# Lab notebook: minibinder variants against a bacterial DUF4279 domain-containing protein

The target was a bacterial DUF4279 domain-containing protein, possibly a single domain of the full protein.

Target sequence: MEQVTDEYVLAAYADGSDLHDVAPALREAFGHFLASGWSAGTHAVLVDSQFPPDPSFPDYLPQWDLGLSLGLDQAISSPERLGEVDSLVSFLRDLSRRTGREFVLFMCFRSHPELQEHLCFVGDNEIDLGWLRDAILRLAARARGA

Starting minibinder, the first baseline: MEFEDDDFIVDVTLRDEGDLVEARAHVESKDGKRKKLIRMRRRKAEYPSDEALARSVFENAVFMMR

A model of the two together, with the target as the first chain:
């Protein structure tokens, strides 16, 4: 019997809910990133899910989850694989320049993407990559064993 | 709930969803140049109070803004 394991992931989604004019460019770019490979984990997928606004929250915007969900199971065993986070950030900064959009980095269990541990925005801002890699490793280790 | 540090003012609104709480952090820099809305969900049981939960959201939000 195969055991189902709830995997902790690094997610990178476009910020905001009105993505219609950039979505094709985002999908294409994310697809190319995925095709180049992700070795920090075995899971790496494009997320593209739209949700209507919830009328019980009059100021609740529609939600569009458009981005990457990237597994970390190999990085827990081999922390040097978190060097790929630098490549992810560089990719997102370039994509931000091309599209005018920012990206949210967060972590969550793959089966519970609503329970997000937010890390940072990625756009034209400066990011401490050492801190980011350490935070990712610490959170992934906590999720695995607490 | 309103929180503040040297650079940011954050209003955190919580909505009880049973086991979960949805938090909305409206972040504004004191220089008036940056505003963000950050939406998070948290497990209620992981926090001793709504205030502790909201403070965790505040700390996360201001860190993201830097």

No laboratory measurements went into these notes; the structures, the contacts and every effect on binding are computational predictions.

## 1. R24L

The first swap was at binder position 24, on strand 3. R24 lay against target F57 and formed a salt bridge with target D59. R24L put an uncharged leucine there.

The variant scored level with the baseline, so R24 stayed. L24 made no lasting contact with the target. Leucine cannot pair with an acid, yet the loss of that salt bridge cost nothing visible in the prediction, and the contacts don't show what made up for it.

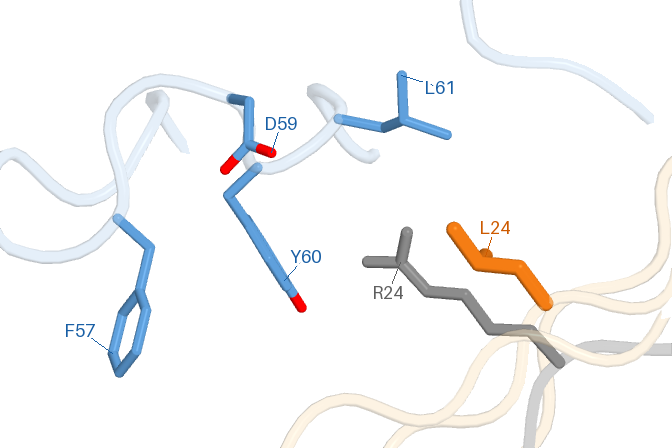
R24L in close-up, with the old side chain in gray, the new one in orange and target residues F57, D59, Y60 and L61 in blue. The close-ups each come from a single predicted structure, whose polar contacts are dashed; the text goes by what most predictions agree on, which may be fewer bonds.

## 2. R41T

Binder R41, on strand 4, rested against target E114. R41T replaced this long, charged side chain with a short, polar one.

Predicted affinity increased by a large margin, and T41 was carried into the baseline. T41's side chain hydrogen-bonded to the backbone of target Q116, while its own backbone bonded with Q116 and E117. Nearby, binder R39 gained bonds to E114 and H118, although N60 lost its bond to the backbone of H118. A likely reason is size: a small polar residue may let the two strands pair more closely.

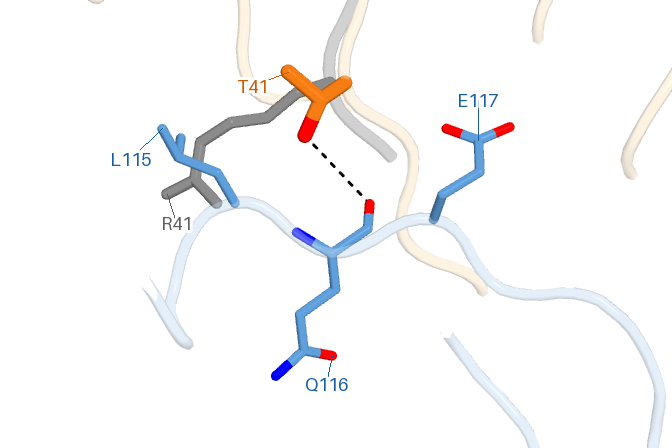
R41T beside target residues L115, Q116 and E117, with the old binder laid onto the new pose.

## 3. R24Q/R42K

This variant joined two swaps. R24 packed against target F57, and R42, on strand 4, formed a salt bridge with target E117. R24Q removed a charge; R42K kept one.

The pair scored far below the baseline and was dropped. Q24 only grazed target Y60, while K42 still paired with E117. R39 also lost its side-chain bond to the backbone of E114. The missing charge at position 24 may have hurt, but the two swaps were not separated, and K42 could share the blame.

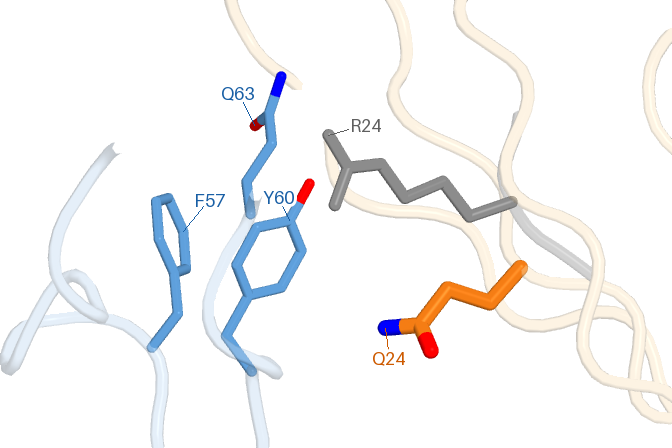
R24Q beside target residues F57, Y60 and Q63.

## 4. R24Q/R34Q

R24Q returned with a different partner. R24 again packed on target F57, whereas R34, on strand 4, had no lasting target contact. Both swaps exchanged a positive charge for a neutral amide.

Predicted affinity decreased sharply, and both arginines stayed. The model gave no reliable placement for this variant, so its new contacts could not be read. Losing two positive charges opposite an acidic target surface is a plausible cause, though neither swap can be singled out.

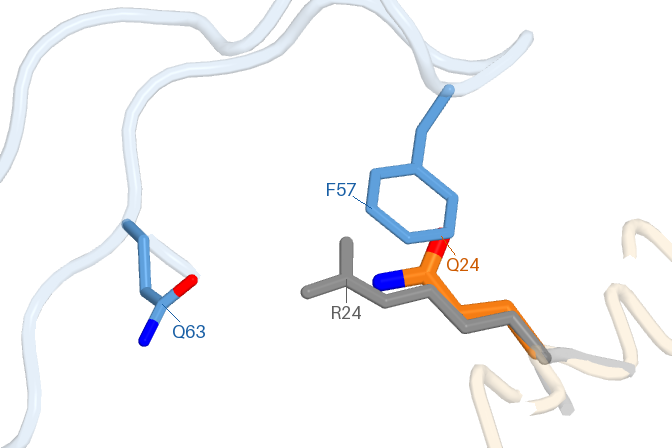
R24Q beside target residues F57 and Q63, with the variant laid onto the earlier design's pose.

## 5. L20S

L20, on binder strand 3, made only slight contact with target L115. L20S exchanged its greasy side chain for a small polar one.

There was no real change in score, and L20 was kept. S20 touched nothing lasting on the target. Elsewhere, binder H26 picked up a hydrogen bond to target D59 and R34 a salt bridge with E102, while T41 lost its side-chain bond to the backbone of Q116. With so little contact to begin with, L20 probably had little to lose.

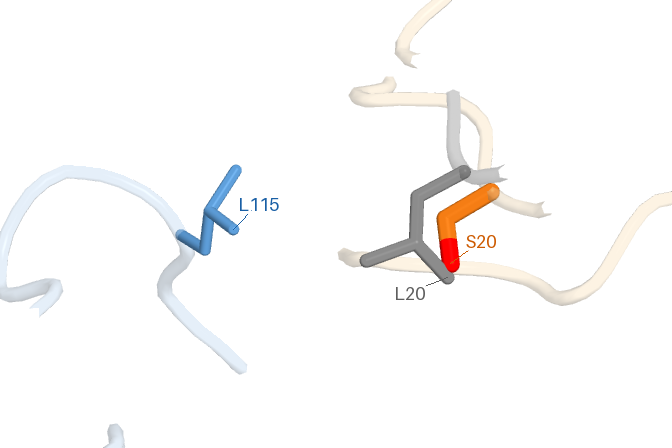
L20S beside target residue L115.

## 6. M64R

M64, on the binder's helix, was buried against target H118, L119, C120 and F121. M64R brought a long, positively charged side chain to that spot.

The variant scored far below the baseline, which kept M64. No dependable pose came out of the model, so the fate of those contacts is unknown. The probable problem is charge: arginine is poorly suited to a largely greasy patch.

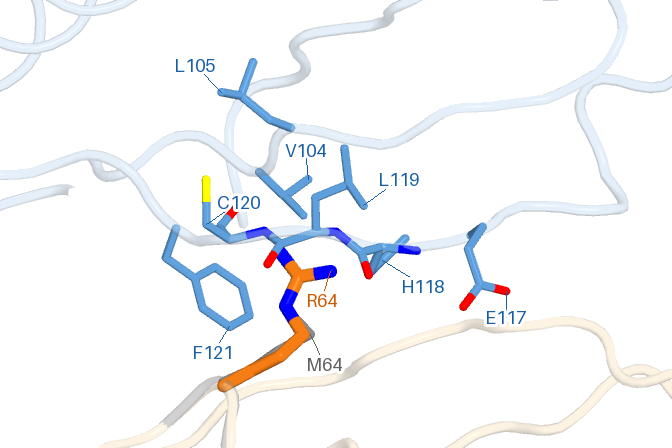
M64R beside target residues H118, L119, C120 and F121, with the variant laid onto the earlier design's pose.

## 7. K36L/M64L

Here two leucines went in together. K36, on strand 4, formed salt bridges with target D15 and E102 and also lay along F121. M64 covered H118, L119, C120 and F121.

Predicted affinity decreased by a wide margin, and neither swap was kept. The predicted pose was again too uncertain to read. K36L removed a positive charge facing two acids, which may explain much of the drop, but M64L was never tried alone.

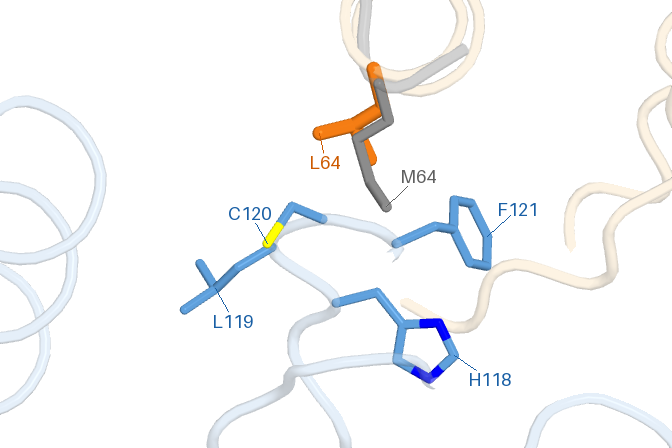
M64L beside target residues H118, L119, C120 and F121, with the variant laid onto the earlier design's pose.

## 8. R39F/T41R

Both swaps fell on strand 4. R39's side chain bonded to the backbone of target E114 and packed on Q116 and H118, while its backbone bonded with H118. T41 was bonded to Q116 and E117. T41R restored the starting residue, and R39F added an aromatic ring.

The variant scored far below the baseline, so R39 and T41 remained. F39 kept its packing and its backbone pairing with H118 but lost the bond to E114. R41 gave up T41's hydrogen bonds and merely packed on L115. Fewer polar contacts probably mattered, with the two swaps' shares unresolved.

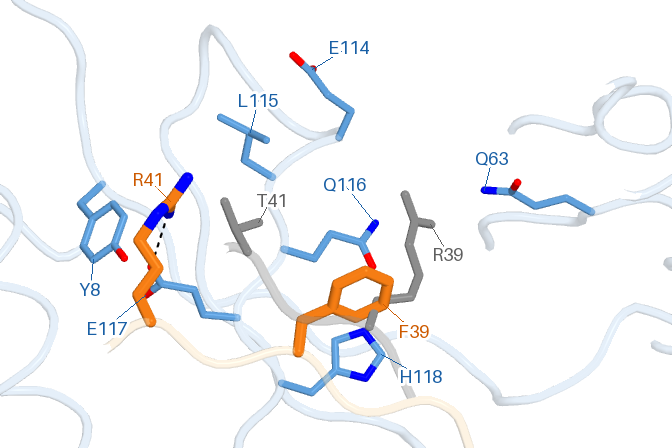
R39F/T41R beside target residues E114, L115, Q116, E117 and H118.

## 9. R15V/F63V

R15, on strand 2, formed a salt bridge with target D54, hydrogen-bonded to S56 and packed on F57. F63, on the helix, packed against target W131. Valine replaced both.

Predicted affinity decreased, and the baseline was unchanged. V15 held no lasting contact, while V63 still met W131. The whole pose shifted, costing R39 its bonds to E114 and H118, though N60 regained its bond to the backbone of H118. Valine's lack of charge at position 15 is a likely part of the cause; the smaller side chain at 63 may be another.

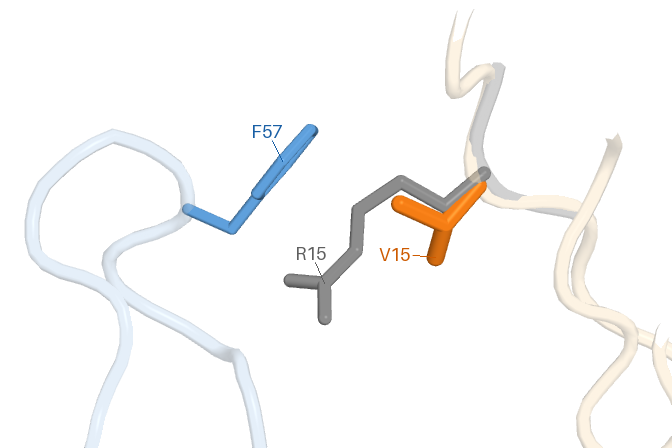
R15V beside target residue F57, with the old binder laid onto the new pose.

## 10. E22R/I38P

E22, on strand 3, lightly touched target F57, E114 and L115. I38, on strand 4, packed on target F121. The swaps placed a positive charge at 22 and a proline at 38.

This pair scored below the baseline and went no further. R22 gained a salt bridge with D54 and packed on F57; P38 reached V104, H118 and F121. The pose shifted, however, and K36 lost its salt bridges with D15 and E102. Those lost charge pairs may have outweighed the new one, but the contacts don't show which swap caused the shift.

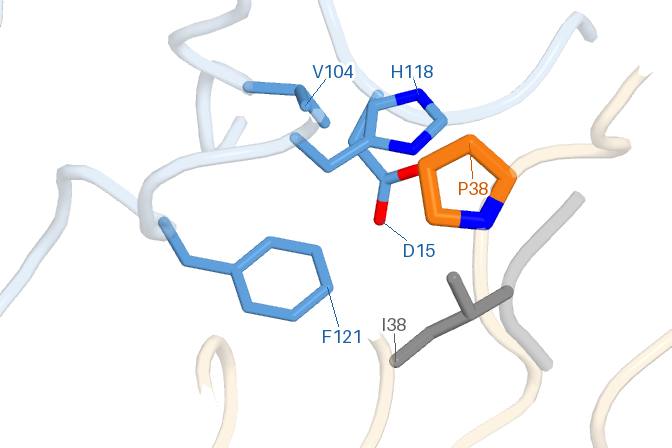
I38P beside target residues D15, V104, H118 and F121, with the old binder laid onto the new pose.

## 11. L14Y/E17Q

Both positions were on strand 2. L14 had no lasting target contact, and E17 only brushed target L115. L14Y added a polar aromatic ring; E17Q removed a negative charge.

Predicted affinity increased, and both swaps joined T41 in the baseline. Y14 came lightly against F57, while Q17 packed more firmly on L115. A neutral side chain may sit more easily than an acid beside greasy L115, but the two swaps arrived together and the gain cannot be divided between them.

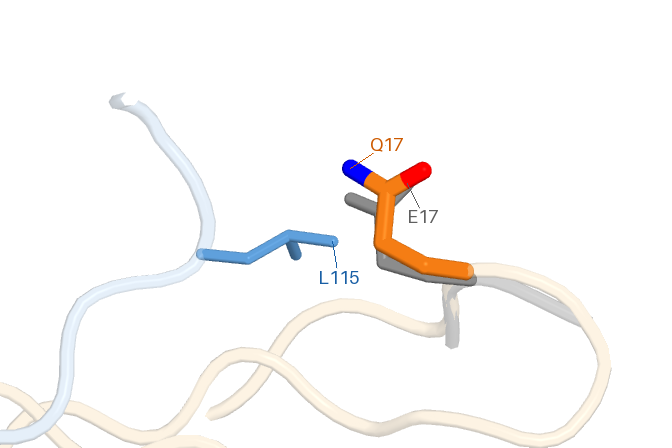
E17Q beside target residue L115.

## 12. E46L

E46 sat in a binder loop with no lasting target contact. E46L put a greasy side chain in place of an acid.

The variant scored far below the baseline, and E46 stayed. L46 made no lasting contact either, so the interface does not explain the size of the drop.

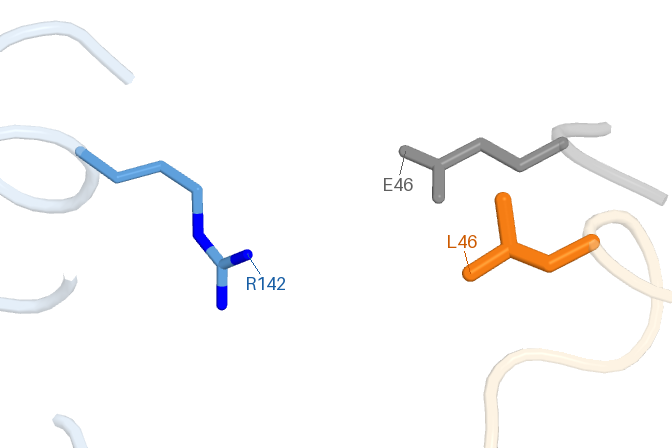
E46L, with target residue R142 the one drawn nearby.

## 13. I38V/R42F

I38 packed on target F121, and R42 held its salt bridge with target E117. I38V trimmed a greasy side chain; R42F replaced a charge with an aromatic ring.

Predicted affinity decreased strongly, and neither swap was kept. V38 still packed on F121, but F42 had no lasting contact. Phenylalanine cannot pair with E117's charge, which is a reasonable explanation, although I38V was not tested separately.

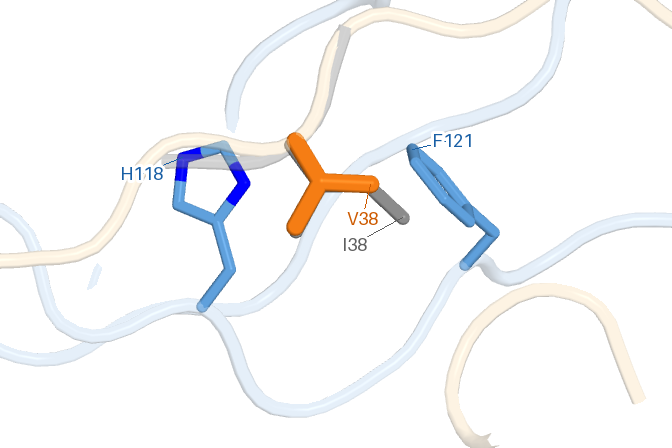
I38V beside target residues H118 and F121.

## 14. N60H

N60, on the helix, made only a glancing contact with target E117 in the current baseline. N60H introduced a larger polar side chain with an aromatic ring.

The variant scored above the baseline, and H60 was carried forward alongside T41, Y14 and Q17. H60's side chain hydrogen-bonded to the backbone of target H118. Its greater size probably helped it reach a partner that N60 no longer held.

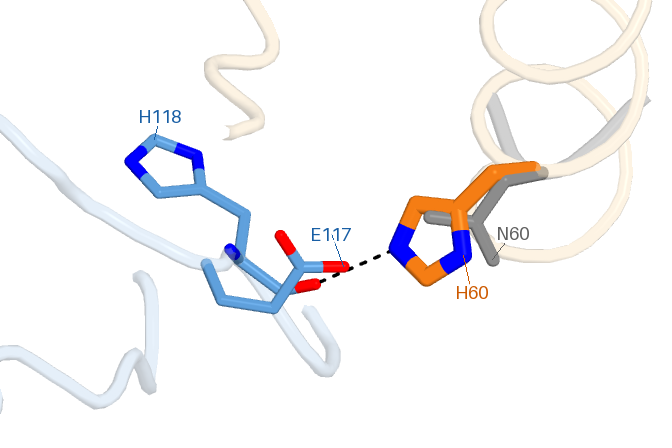
N60H beside target residues E117 and H118.

## 15. F8Y

F8, on strand 2, had no lasting target contact. F8Y kept the aromatic ring and added a hydroxyl group.

Predicted affinity held steady, and F8 was retained. Y8 did not touch the target either, though R34 gained a salt bridge with E102. A swap this mild, away from the interface, could be expected to change little.

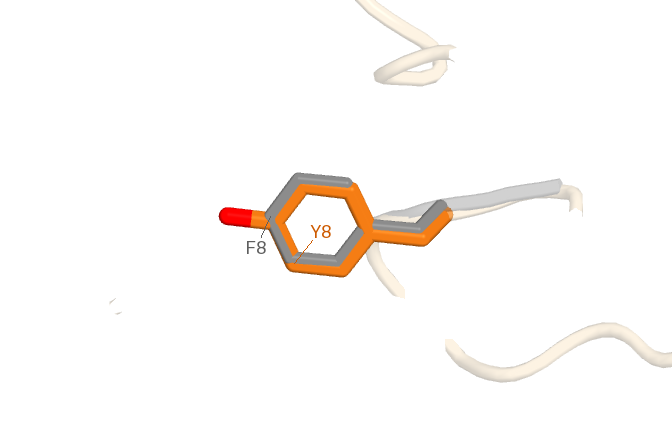
F8Y, with no target residue close enough to be drawn.

## 16. M40E

M40, on strand 4, lightly touched target Q116 and E117. M40E put a negative charge there.

The variant scored far below the baseline, which kept M40. E40 lay close to E117, a like charge, and R42 lost its salt bridge with that same residue. Repulsion between the two acids is the likely reason.

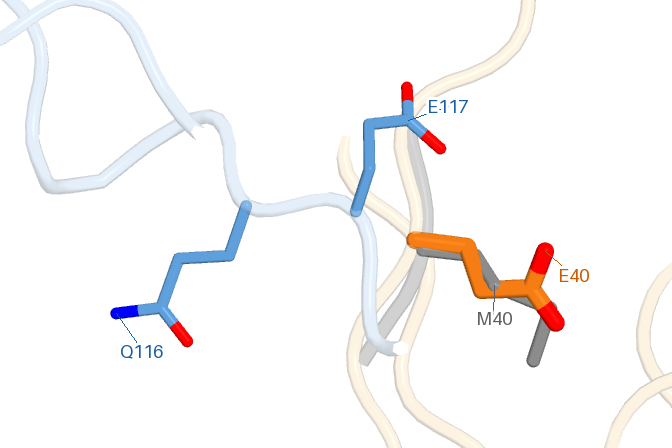
M40E beside target residues Q116 and E117.

## 17. M65F

M65, near the end of the helix, made slight contact with target F121. M65F replaced a flexible side chain with a rigid aromatic one.

Predicted affinity decreased by a large margin, and M65 stayed. F65 touched F121 just as lightly, so the contacts give no account of the loss.

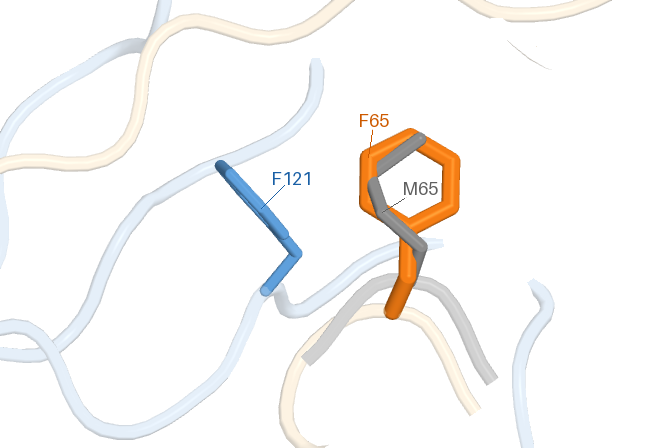
M65F beside target residue F121.

## 18. H60R

Position 60 came up again. H60's side chain was bonded to the backbone of target H118, and H60R exchanged it for a longer, fully charged one.

The variant scored far below the baseline, so H60 remained. R60 only skimmed H118, L119 and W131, and T41 lost its side-chain bond to the backbone of Q116. Arginine's length and charge probably suited this spot poorly.

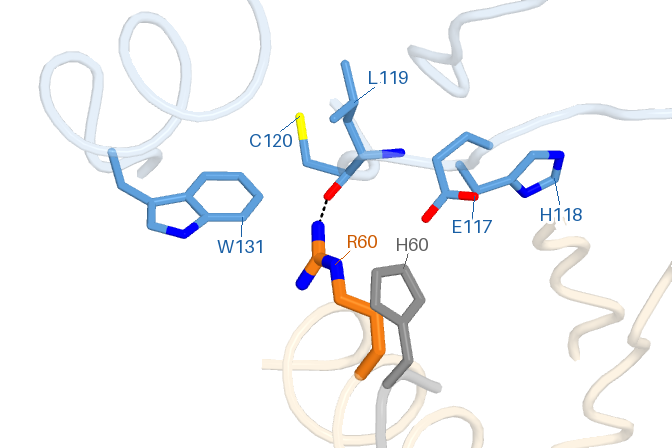
H60R beside target residues E117, H118, L119, C120 and W131.

## 19. R42M

This swap changed position 42 alone. R42 held a salt bridge with target E117, and R42M offered an uncharged side chain instead.

Predicted affinity decreased, and R42 was kept. M42 found no lasting contact, and T41's backbone lost its bond to E117. The missing positive charge is the likeliest reason.

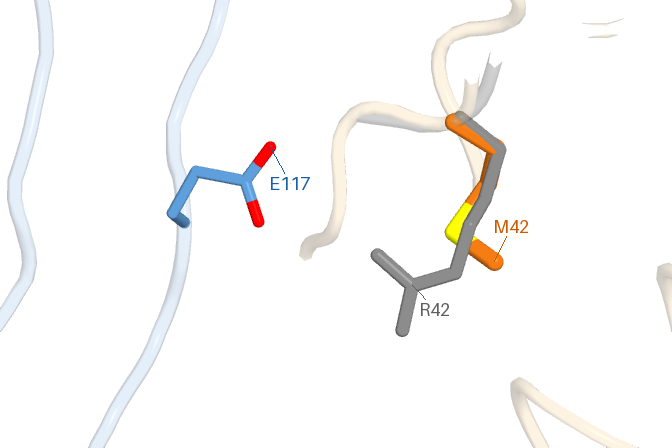
R42M beside target residue E117.

## The final design

The last baseline was the best design overall, and it scored far above the start. It carried R41T, L14Y/E17Q and N60H.

Final sequence: MEFEDDDFIVDVTYRDQGDLVEARAHVESKDGKRKKLIRMTRRKAEYPSDEALARSVFEHAVFMMR

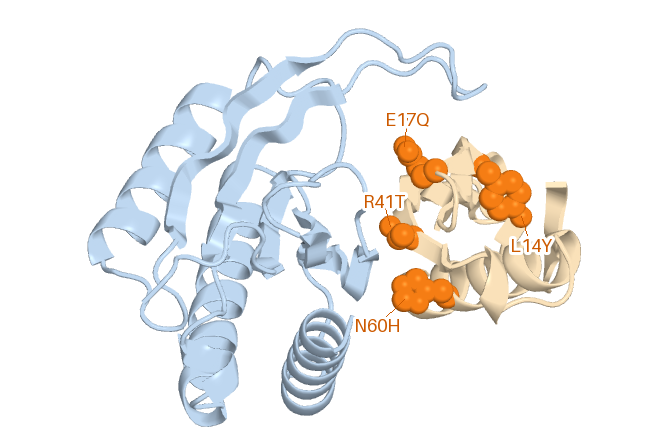
The whole final complex, with the target in pale blue, the binder in pale orange and the side chains that differ from the start as orange spheres.

## What this target wants from a binder

The predictions favored positive charge opposite the target's acids. R42 facing E117 had the clearest support: methionine alone lowered the score, and lysine and phenylalanine did worse in pairs. K36 facing D15 and E102, and R15 facing D54, fit the same pattern, but were only changed alongside other residues. R24 was less certain, since leucine alone was tolerated in the starting design while glutamine appeared only in losing pairs.

Along the target's E114–H118 edge, position 41 favored small, polar threonine over arginine. Position 40 favored an uncharged side chain, as glutamate there faced E117. Position 60 favored histidine over both asparagine and arginine.

Against H118–F121, the predictions favored methionine at 64 and warned against arginine; leucine was tried only together with K36L. Methionine was also favored at 65, and glutamate at 46, for reasons the contacts left open. Y14 and Q17 helped as a pair, while positions 8 and 20 tolerated the single swaps tried. What the predictions most advised against was acid near E117, charge in the greasy patch, and the loss of R42's positive charge.